The surface this binder covered on the addiction module toxin RelE, from Acetobacteraceae, combined a stretch of beta sheet with neighbouring helices and mixed charged side chains with hydrophobic ones. The binder was a nanobody, whose variable loops are called CDR1, CDR2 and CDR3.

Target sequence: MTDISGSSDDEQKVYKVEFDDEALEEWDALDGSIRKQFLKKLQKLKHNPYSPGNALTGGLAGYYKIKLRDVGYRLVYSIEEDRIVIFVLAVGRREDSEVYAEAMSRQK

Starting binder: EVQLVESGGGLVQAGGSLRLSCAASGSSVGSNTVGWYRQAPGKQRVVVASINSGDITGYSNSVKGRFTISRDNAKNTVYLQMNSLKPEDTAVYYCWLLDSNLELYWGQGTQVTVSS

Here is the predicted structure of the unmutated complex.
Amino acid sequence: MTDISGSSDDEQKVYKVEFDDEALEEWDALDGSIRKQFLKKLQKLKHNPYSPGNALTGGLAGYYKIKLRDVGYRLVYSIEEDRIVIFVLAVGRREDSEVYAEAMSRQK
Amino acid sequence: EVQLVESGGGLVQAGGSLRLSCAASGSSVGSNTVGWYRQAPGKQRVVVASINSGDITGYSNSVKGRFTISRDNAKNTVYLQMNSLKPEDTAVYYCWLLDSNLELYWGQGTQVTVSS
Repeated sequence: MTDISGSSDDEQKVYKVEFDDEALEEWDALDGSIRKQFLKKLQKLKHNPYSPGNALTGGLAGYYKIKLRDVGYRLVYSIEEDRIVIFVLAVGRREDSEVYAEAMSRQK
Repeated sequence: EVQLVESGGGLVQAGGSLRLSCAASGSSVGSNTVGWYRQAPGKQRVVVASINSGDITGYSNSVKGRFTISRDNAKNTVYLQMNSLKPEDTAVYYCWLLDSNLELYWGQGTQVTVSS
């Protein structure tokens, strides 16, 4: 993978990841193996967080999801382009429909 | 190695104030999101306050208007000013730092006890 720390170009933005305070509690509570799987996906998204296949609709239109299909977890995020930030709204199990309900309640 | 050391806890009467401090080393409080958890006996840790690298703050509903998070980047230190303390605020308070690799660090905590 090309390292964007090379100095000469106007570059691809590298987004910071920030968390809603309640989402940080959910992140902290994840099993370490689940957290590592999300980290791997987030590291890729930091270079381009716009992913049409992961876009949400309805009450979460304009937001995106990360799925961990093998373990049944979801992470919901938004993009704050003015600050170059991926903002995580909620993290949880898919079977616990609360992840989307929590994201709905935390919309900024 | 990131280390966080909390101080400033103690016993205080309801209605009183305390200021907690968190000295950080191994990572910058100014370029990361930092904040405070608390954990009361028998309860889960909850985020009380946070401040991000853009100086945007967050507070739980139970402390809004009473607690203020701040930082002094030159001293690499995070503060929590706690006013109008209530017995419900009794807990161990932990400073936390989320670094650019999304690793979460916290200290050993400082006890705050609010008597009525």

Residues are numbered sequentially along each chain, with no antibody scheme, and every replacement was made in the binder. All structures and binding outcomes here were computed, and none was measured.

The first design, I56Y, changed a CDR2 isoleucine that rested against the target's Arg83. With this replacement included, the binder was predicted to underperform the starting design. It could not be placed reliably on the target, so no contacts explained the loss, and Ile56 stayed.

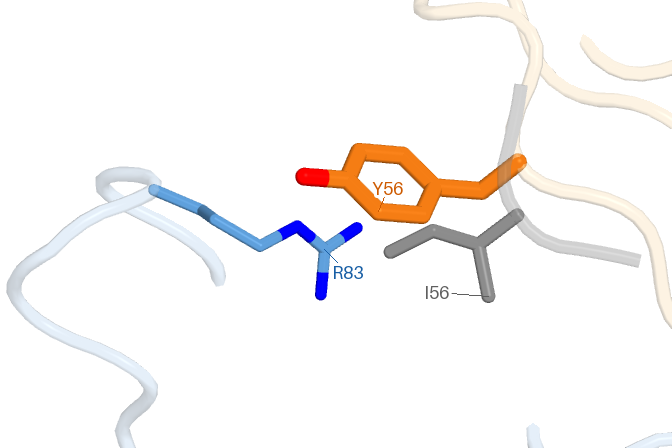
I56Y near the target's Arg83, with the old side chain gray, the new one orange and target residues blue. The close-ups each come from a single predicted structure, whose polar contacts are dashed; the text follows the consensus of the predictions, so the two can differ.

S53T replaced a CDR2 serine that hydrogen-bonded to the target's Lys16. Here the replacement raised predicted binding and was carried forward. Threonine lay against Lys16 and hydrogen-bonded to the target's Glu18. It probably suited this strand because it kept a short side chain and a hydroxyl while adding a methyl group for packing.

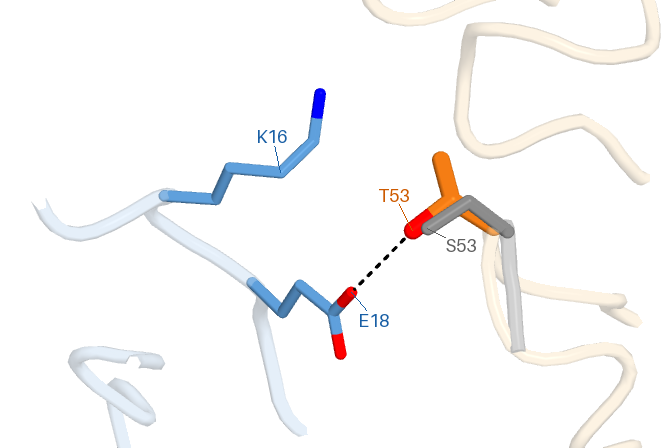
S53T with the target's Lys16 and Glu18.

S50R changed a CDR2 serine that hydrogen-bonded to the target's Asp21. In the model, the variant seemed to bind about as strongly as the best design so far, and it was not kept. Arginine lay against Asp21 and formed a salt bridge with it. In the binder's framework, Arg45 gained a salt bridge to the target's Glu25, while Val47 lost its backbone hydrogen bond to that residue. Gains and losses may have cancelled.

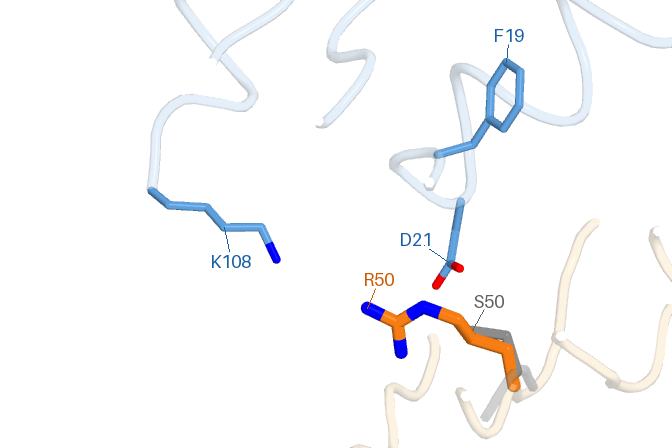
S50R with the target's Phe19, Asp21 and Lys108.

I56Y was tried again with Thr53 in place, where Ile56 only grazed the target's Arg83. A second look showed that it impaired predicted binding here too. This time the tyrosine settled against Arg83, so the contacts did not explain the loss, and isoleucine remained.

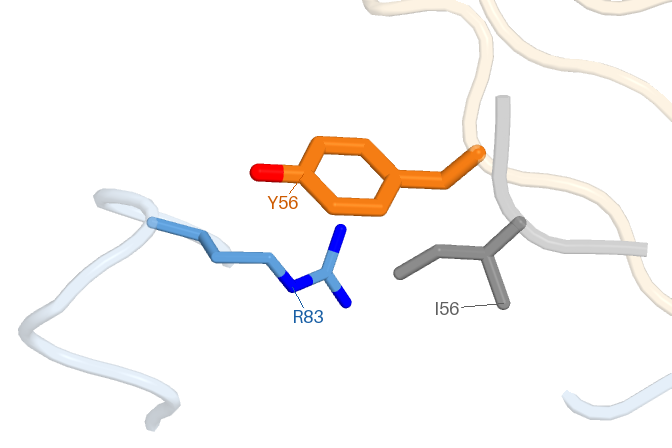
I56Y, in the Thr53 background, with the target's Arg83.

L104F replaced a CDR3 leucine that leaned on the target's Asp28. On a computed reading, it hurt binding severely. The model found no dependable arrangement for the complex. A rigid aromatic ring may have fitted poorly against this helix.

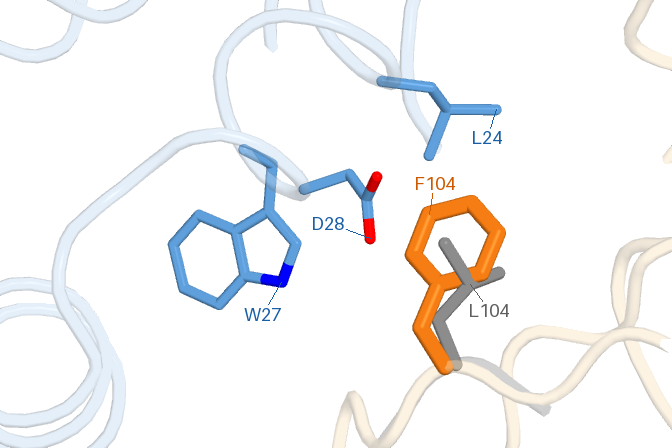
L104F with the target's Leu24, Trp27 and Asp28.

L104D put an acid in place of the same leucine beside the target's Asp28. In terms of predicted binding, it was a large step backward from the best design so far, again with an uncertain placement. Aspartate would have removed hydrophobic surface and brought negative charges together. Taken with phenylalanine, this suggested that both the shape and the nonpolar character of Leu104 mattered.

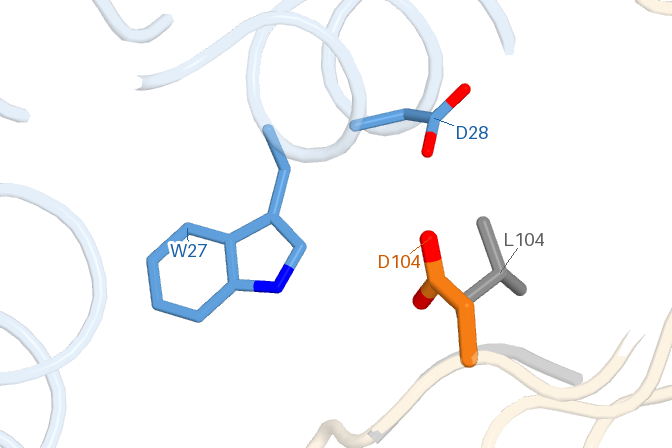
L104D, laid onto the earlier design's pose, with the target's Trp27 and Asp28.

N101Y changed a CDR3 asparagine that only brushed the target's Leu39. With tyrosine there, the binder was expected to fall far short of the best design so far. No trustworthy complex emerged. So light a contact could hardly explain the loss, and the asparagine may instead have helped shape the loop.

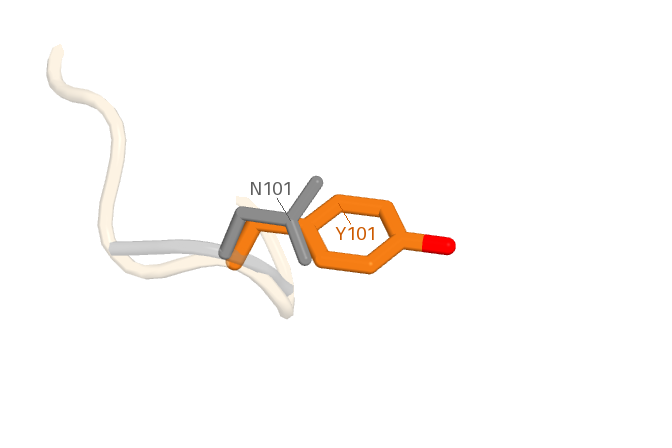
N101Y, with no target residue close enough to be drawn.

L98Y replaced a CDR3 leucine nestled against the target's Phe19 and Leu24. Here the replacement sharply lowered predicted binding, and the binder's position became uncertain. Tyrosine's larger ring and polar hydroxyl were probably a poor match for this hydrophobic patch.

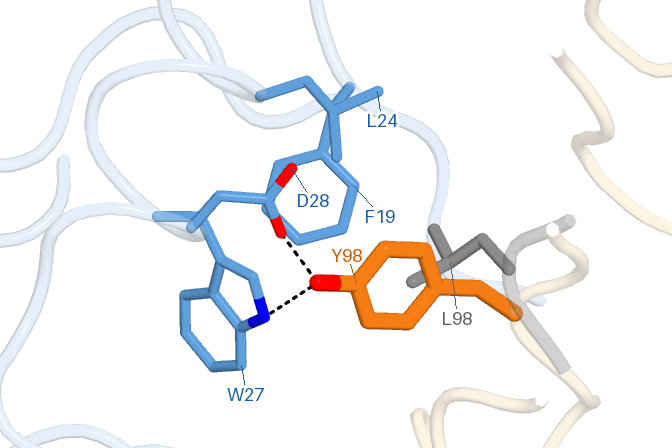
L98Y with the target's Phe19, Leu24, Trp27 and Asp28.

G54A added a methyl group to a CDR2 glycine that had no steady contact with the target. The variant was predicted to bind more strongly than the best design so far, and Ala54 was carried forward alongside Thr53. Alanine just reached the target's Arg83, while the binder's Thr53 lost its hydrogen bond to the target's Glu18. These contacts did not account for the gain, though alanine may have steadied the loop by restricting its backbone.

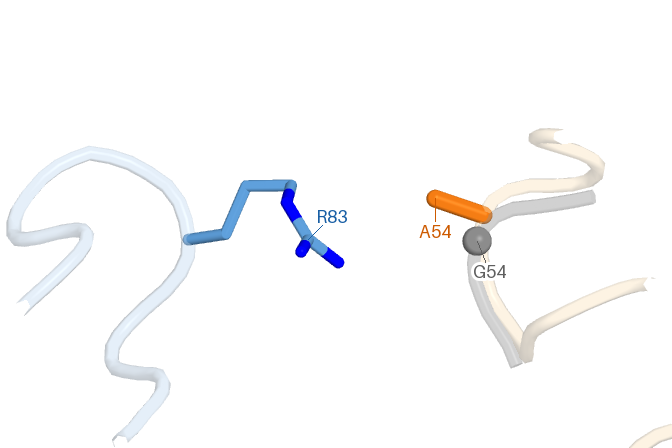
G54A with the target's Arg83.

L102F changed a CDR3 leucine seated among the target's Val17, Phe19, Trp27 and Leu39. This replacement was notable for greatly impairing predicted binding, and it gave no reliable placement. Phenylalanine is also hydrophobic, so the likely problem was its size and flat shape in a pocket that leucine already filled.

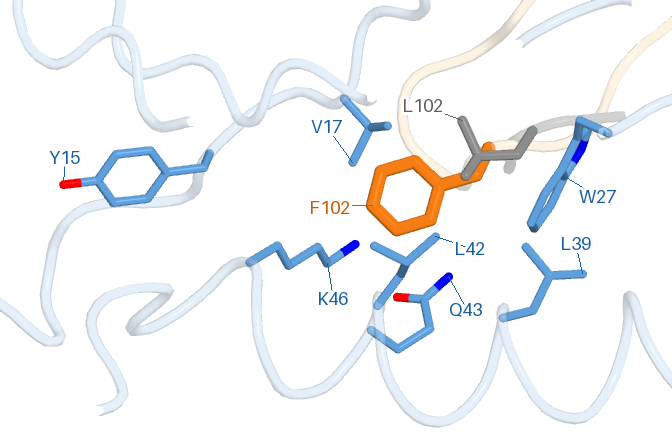
L102F with target residues including Val17, Trp27, Leu39 and Leu42.

G58D replaced a CDR2 glycine in slight contact with the target's Asp21. The calculation suggested that it hurt binding, and it was dropped. The new aspartate sat close to Asp21, where like charges probably repelled. The binder's Thr53 regained its hydrogen bond to the target's Glu18, but Ile56 lost its packing against the target's Arg83.

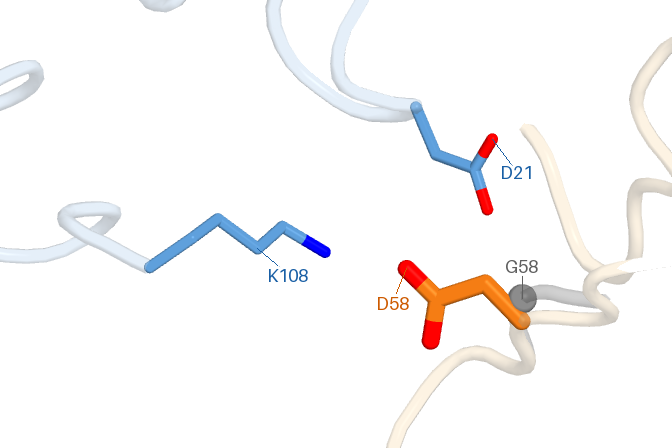
G58D with the target's Asp21 and Lys108.

A54R changed the recently added alanine at the edge of the target's Arg83. For predicted binding, this was a major setback relative to the best design so far. The complex could not be modelled with confidence. A long, positive side chain may have crowded and repelled Arg83 where a methyl group had fitted.

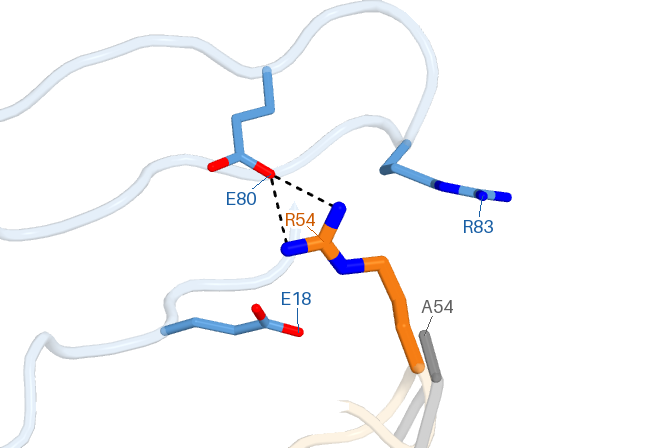
A54R with the target's Glu18, Glu80 and Arg83.

Y59R replaced a CDR2 tyrosine that skimmed the target's Asp21. With arginine included, the binder was predicted to trail the best design so far. Arginine also only skimmed Asp21 and formed no salt bridge, while the binder's Ile56 lost its packing against the target's Arg83. The loss may have come indirectly, through a shift in the loop.

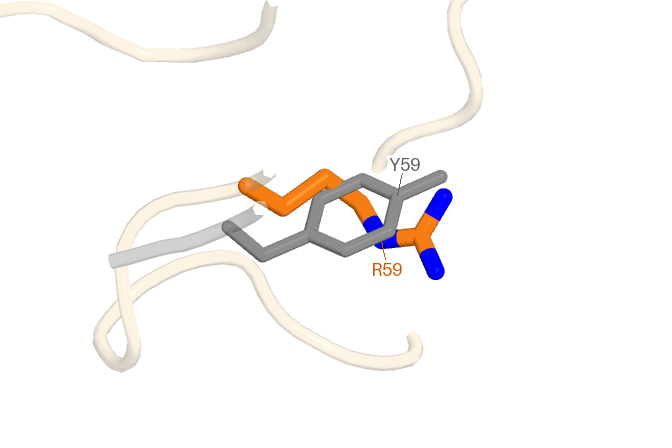
Y59R, with no target residue near enough to be drawn.

N101R returned to the CDR3 asparagine that brushed the target's Leu39. Here the replacement lowered predicted binding steeply and left the placement unresolved. Tyrosine and arginine differ in chemistry but are both much larger than asparagine, which suggested that this loop position needed a compact residue or asparagine's own backbone preferences.

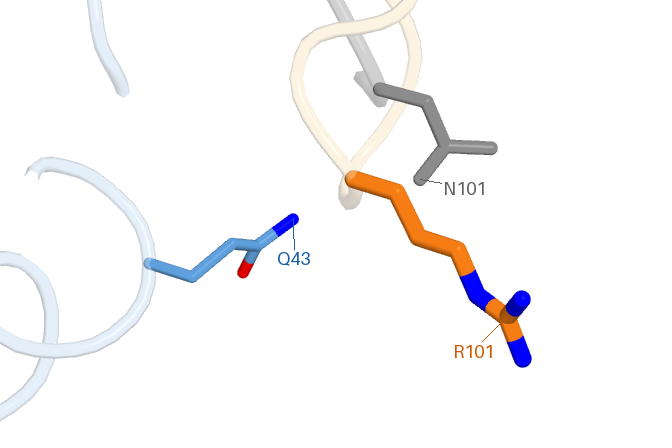
N101R with the target's Gln43.

N52R changed a CDR2 asparagine that lay against the target's Glu18 and hydrogen-bonded to it. The modelled variant bound far more strongly than the best design so far, and Arg52 joined Thr53 and Ala54. Arginine formed salt bridges with the target's Glu18 and Glu80 and lay against Glu18 and Phe87. The binder's Thr53 also gained backbone and side-chain hydrogen bonds to Glu18, and Leu104 gained contact with the target's Leu24. Arginine's reach and charge probably let it link acids on different strands, outweighing the nearby positive charge of the target's Arg83.

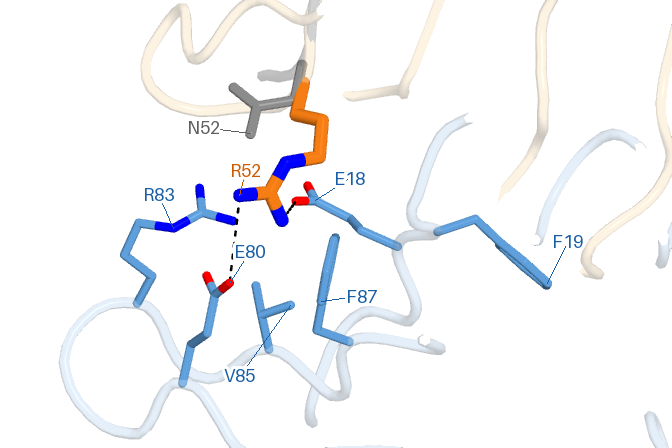
N52R with target residues including Glu18, Glu80, Arg83 and Phe87.

Y59Q revisited the tyrosine on the fringe of the target's Asp21. It was informative because it left predicted binding about where it was, and it was not adopted. Glutamine made the same faint contact. The aromatic ring therefore seemed dispensable, although the earlier arginine showed that not every substitute was tolerated.

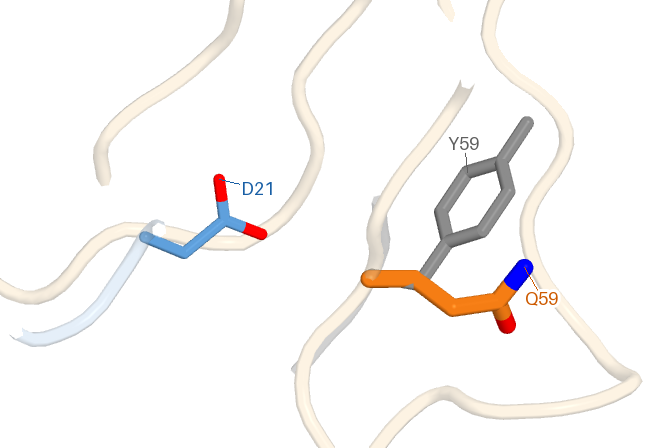
Y59Q with the target's Asp21.

T33Y replaced a CDR1 threonine that lightly touched the target's Glu18. By the computed comparison, it hurt binding and was set aside. Tyrosine lay against the target's Phe19 and Leu24 and hydrogen-bonded to Asp21 and the Phe19 backbone. However, the binder's Arg52 left the target's Glu18 and Glu80 for Asp21 and the Phe19 backbone. The new contacts, even with Arg52 clear of the target's Arg83, apparently did not repay the lost salt bridges.

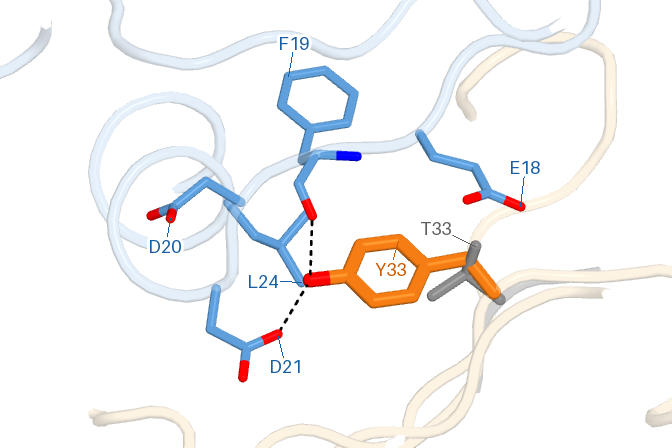
T33Y with target residues including Glu18, Phe19, Asp21 and Leu24.

T53K changed the threonine that now lay against the target's Glu18 and hydrogen-bonded to Glu18 and Arg83 through both backbone and side chain. In predicted binding, it was a long step back from the best design so far. Lysine kept the backbone bond to Glu18 and bonded to the Arg83 backbone, but formed no salt bridge, and the binder's Leu102 lost contact with the target's Phe19. A long side chain probably could not reproduce the close bonding of a short hydroxyl-bearing one.

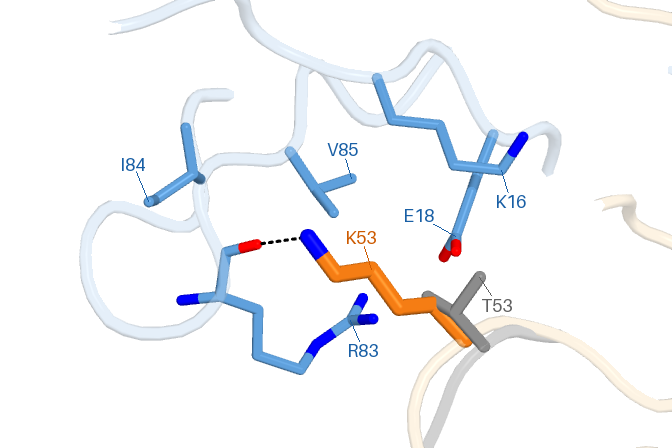
T53K with target residues including Lys16, Glu18 and Arg83.

L98V shortened the CDR3 leucine that rested on the target's Phe19 and Leu24. With valine in place, the binder was expected to underperform the best design so far. Valine still touched Leu24 but no longer reached Phe19, and the binder's Leu104 lost its contact with Leu24. With tyrosine apparently too large and valine too short, leucine seemed the best fit of those tried.

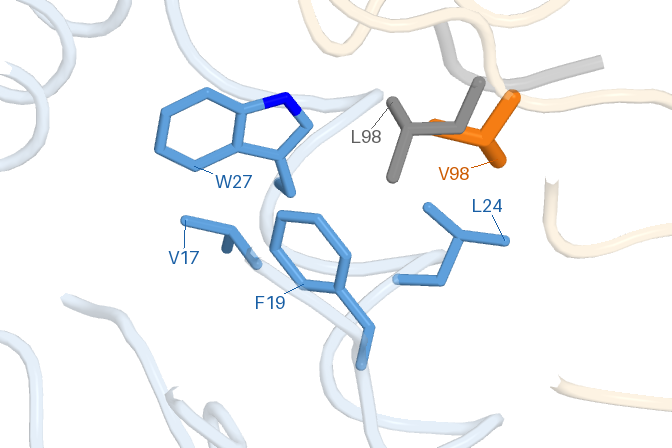
L98V with the target's Val17, Phe19, Leu24 and Trp27.

The best design overall carried N52R+S53T+G54A, all in CDR2. It was predicted to bind far better than the starting design, with a confidently modelled interface.

Final binder: EVQLVESGGGLVQAGGSLRLSCAASGSSVGSNTVGWYRQAPGKQRVVVASIRTADITGYSNSVKGRFTISRDNAKNTVYLQMNSLKPEDTAVYYCWLLDSNLELYWGQGTQVTVSS

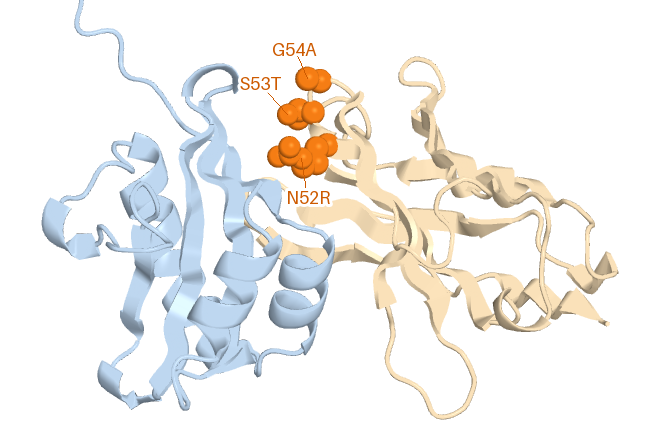
The whole final complex, with the target pale blue, the binder pale orange and the side chains that differ from the start as orange spheres.

Against this target, the predictions favored a close-fitting hydrophobic CDR3 beside a polar CDR2. The binder's Leu98, Leu102 and Leu104, together with the untested Trp96, covered the target's Val17, Phe19, Leu24, Trp27, Asp28 and Leu39, and leucine outperformed every alternative tried at those positions. On the sheet, the predictions favored arginine at binder position 52 to bridge the target's Glu18 and Glu80, threonine at 53 to hydrogen-bond with Glu18 and Arg83, and a small alanine at 54 and isoleucine at 56 beside Arg83. The binder's Ser50 and framework residues Arg45, Val46 and Val47 met the target's acidic helix at Asp21, Glu25 and Asp28.

The predictions disfavored aromatic replacements for the CDR3 leucines or Ile56, a shorter side chain at binder position 98, large residues at 101, and long positive ones at 53, 54 or 59. They also disfavored acids facing the target's Asp21 or Asp28, and added contacts that drew the binder's Arg52 away from its glutamate partners.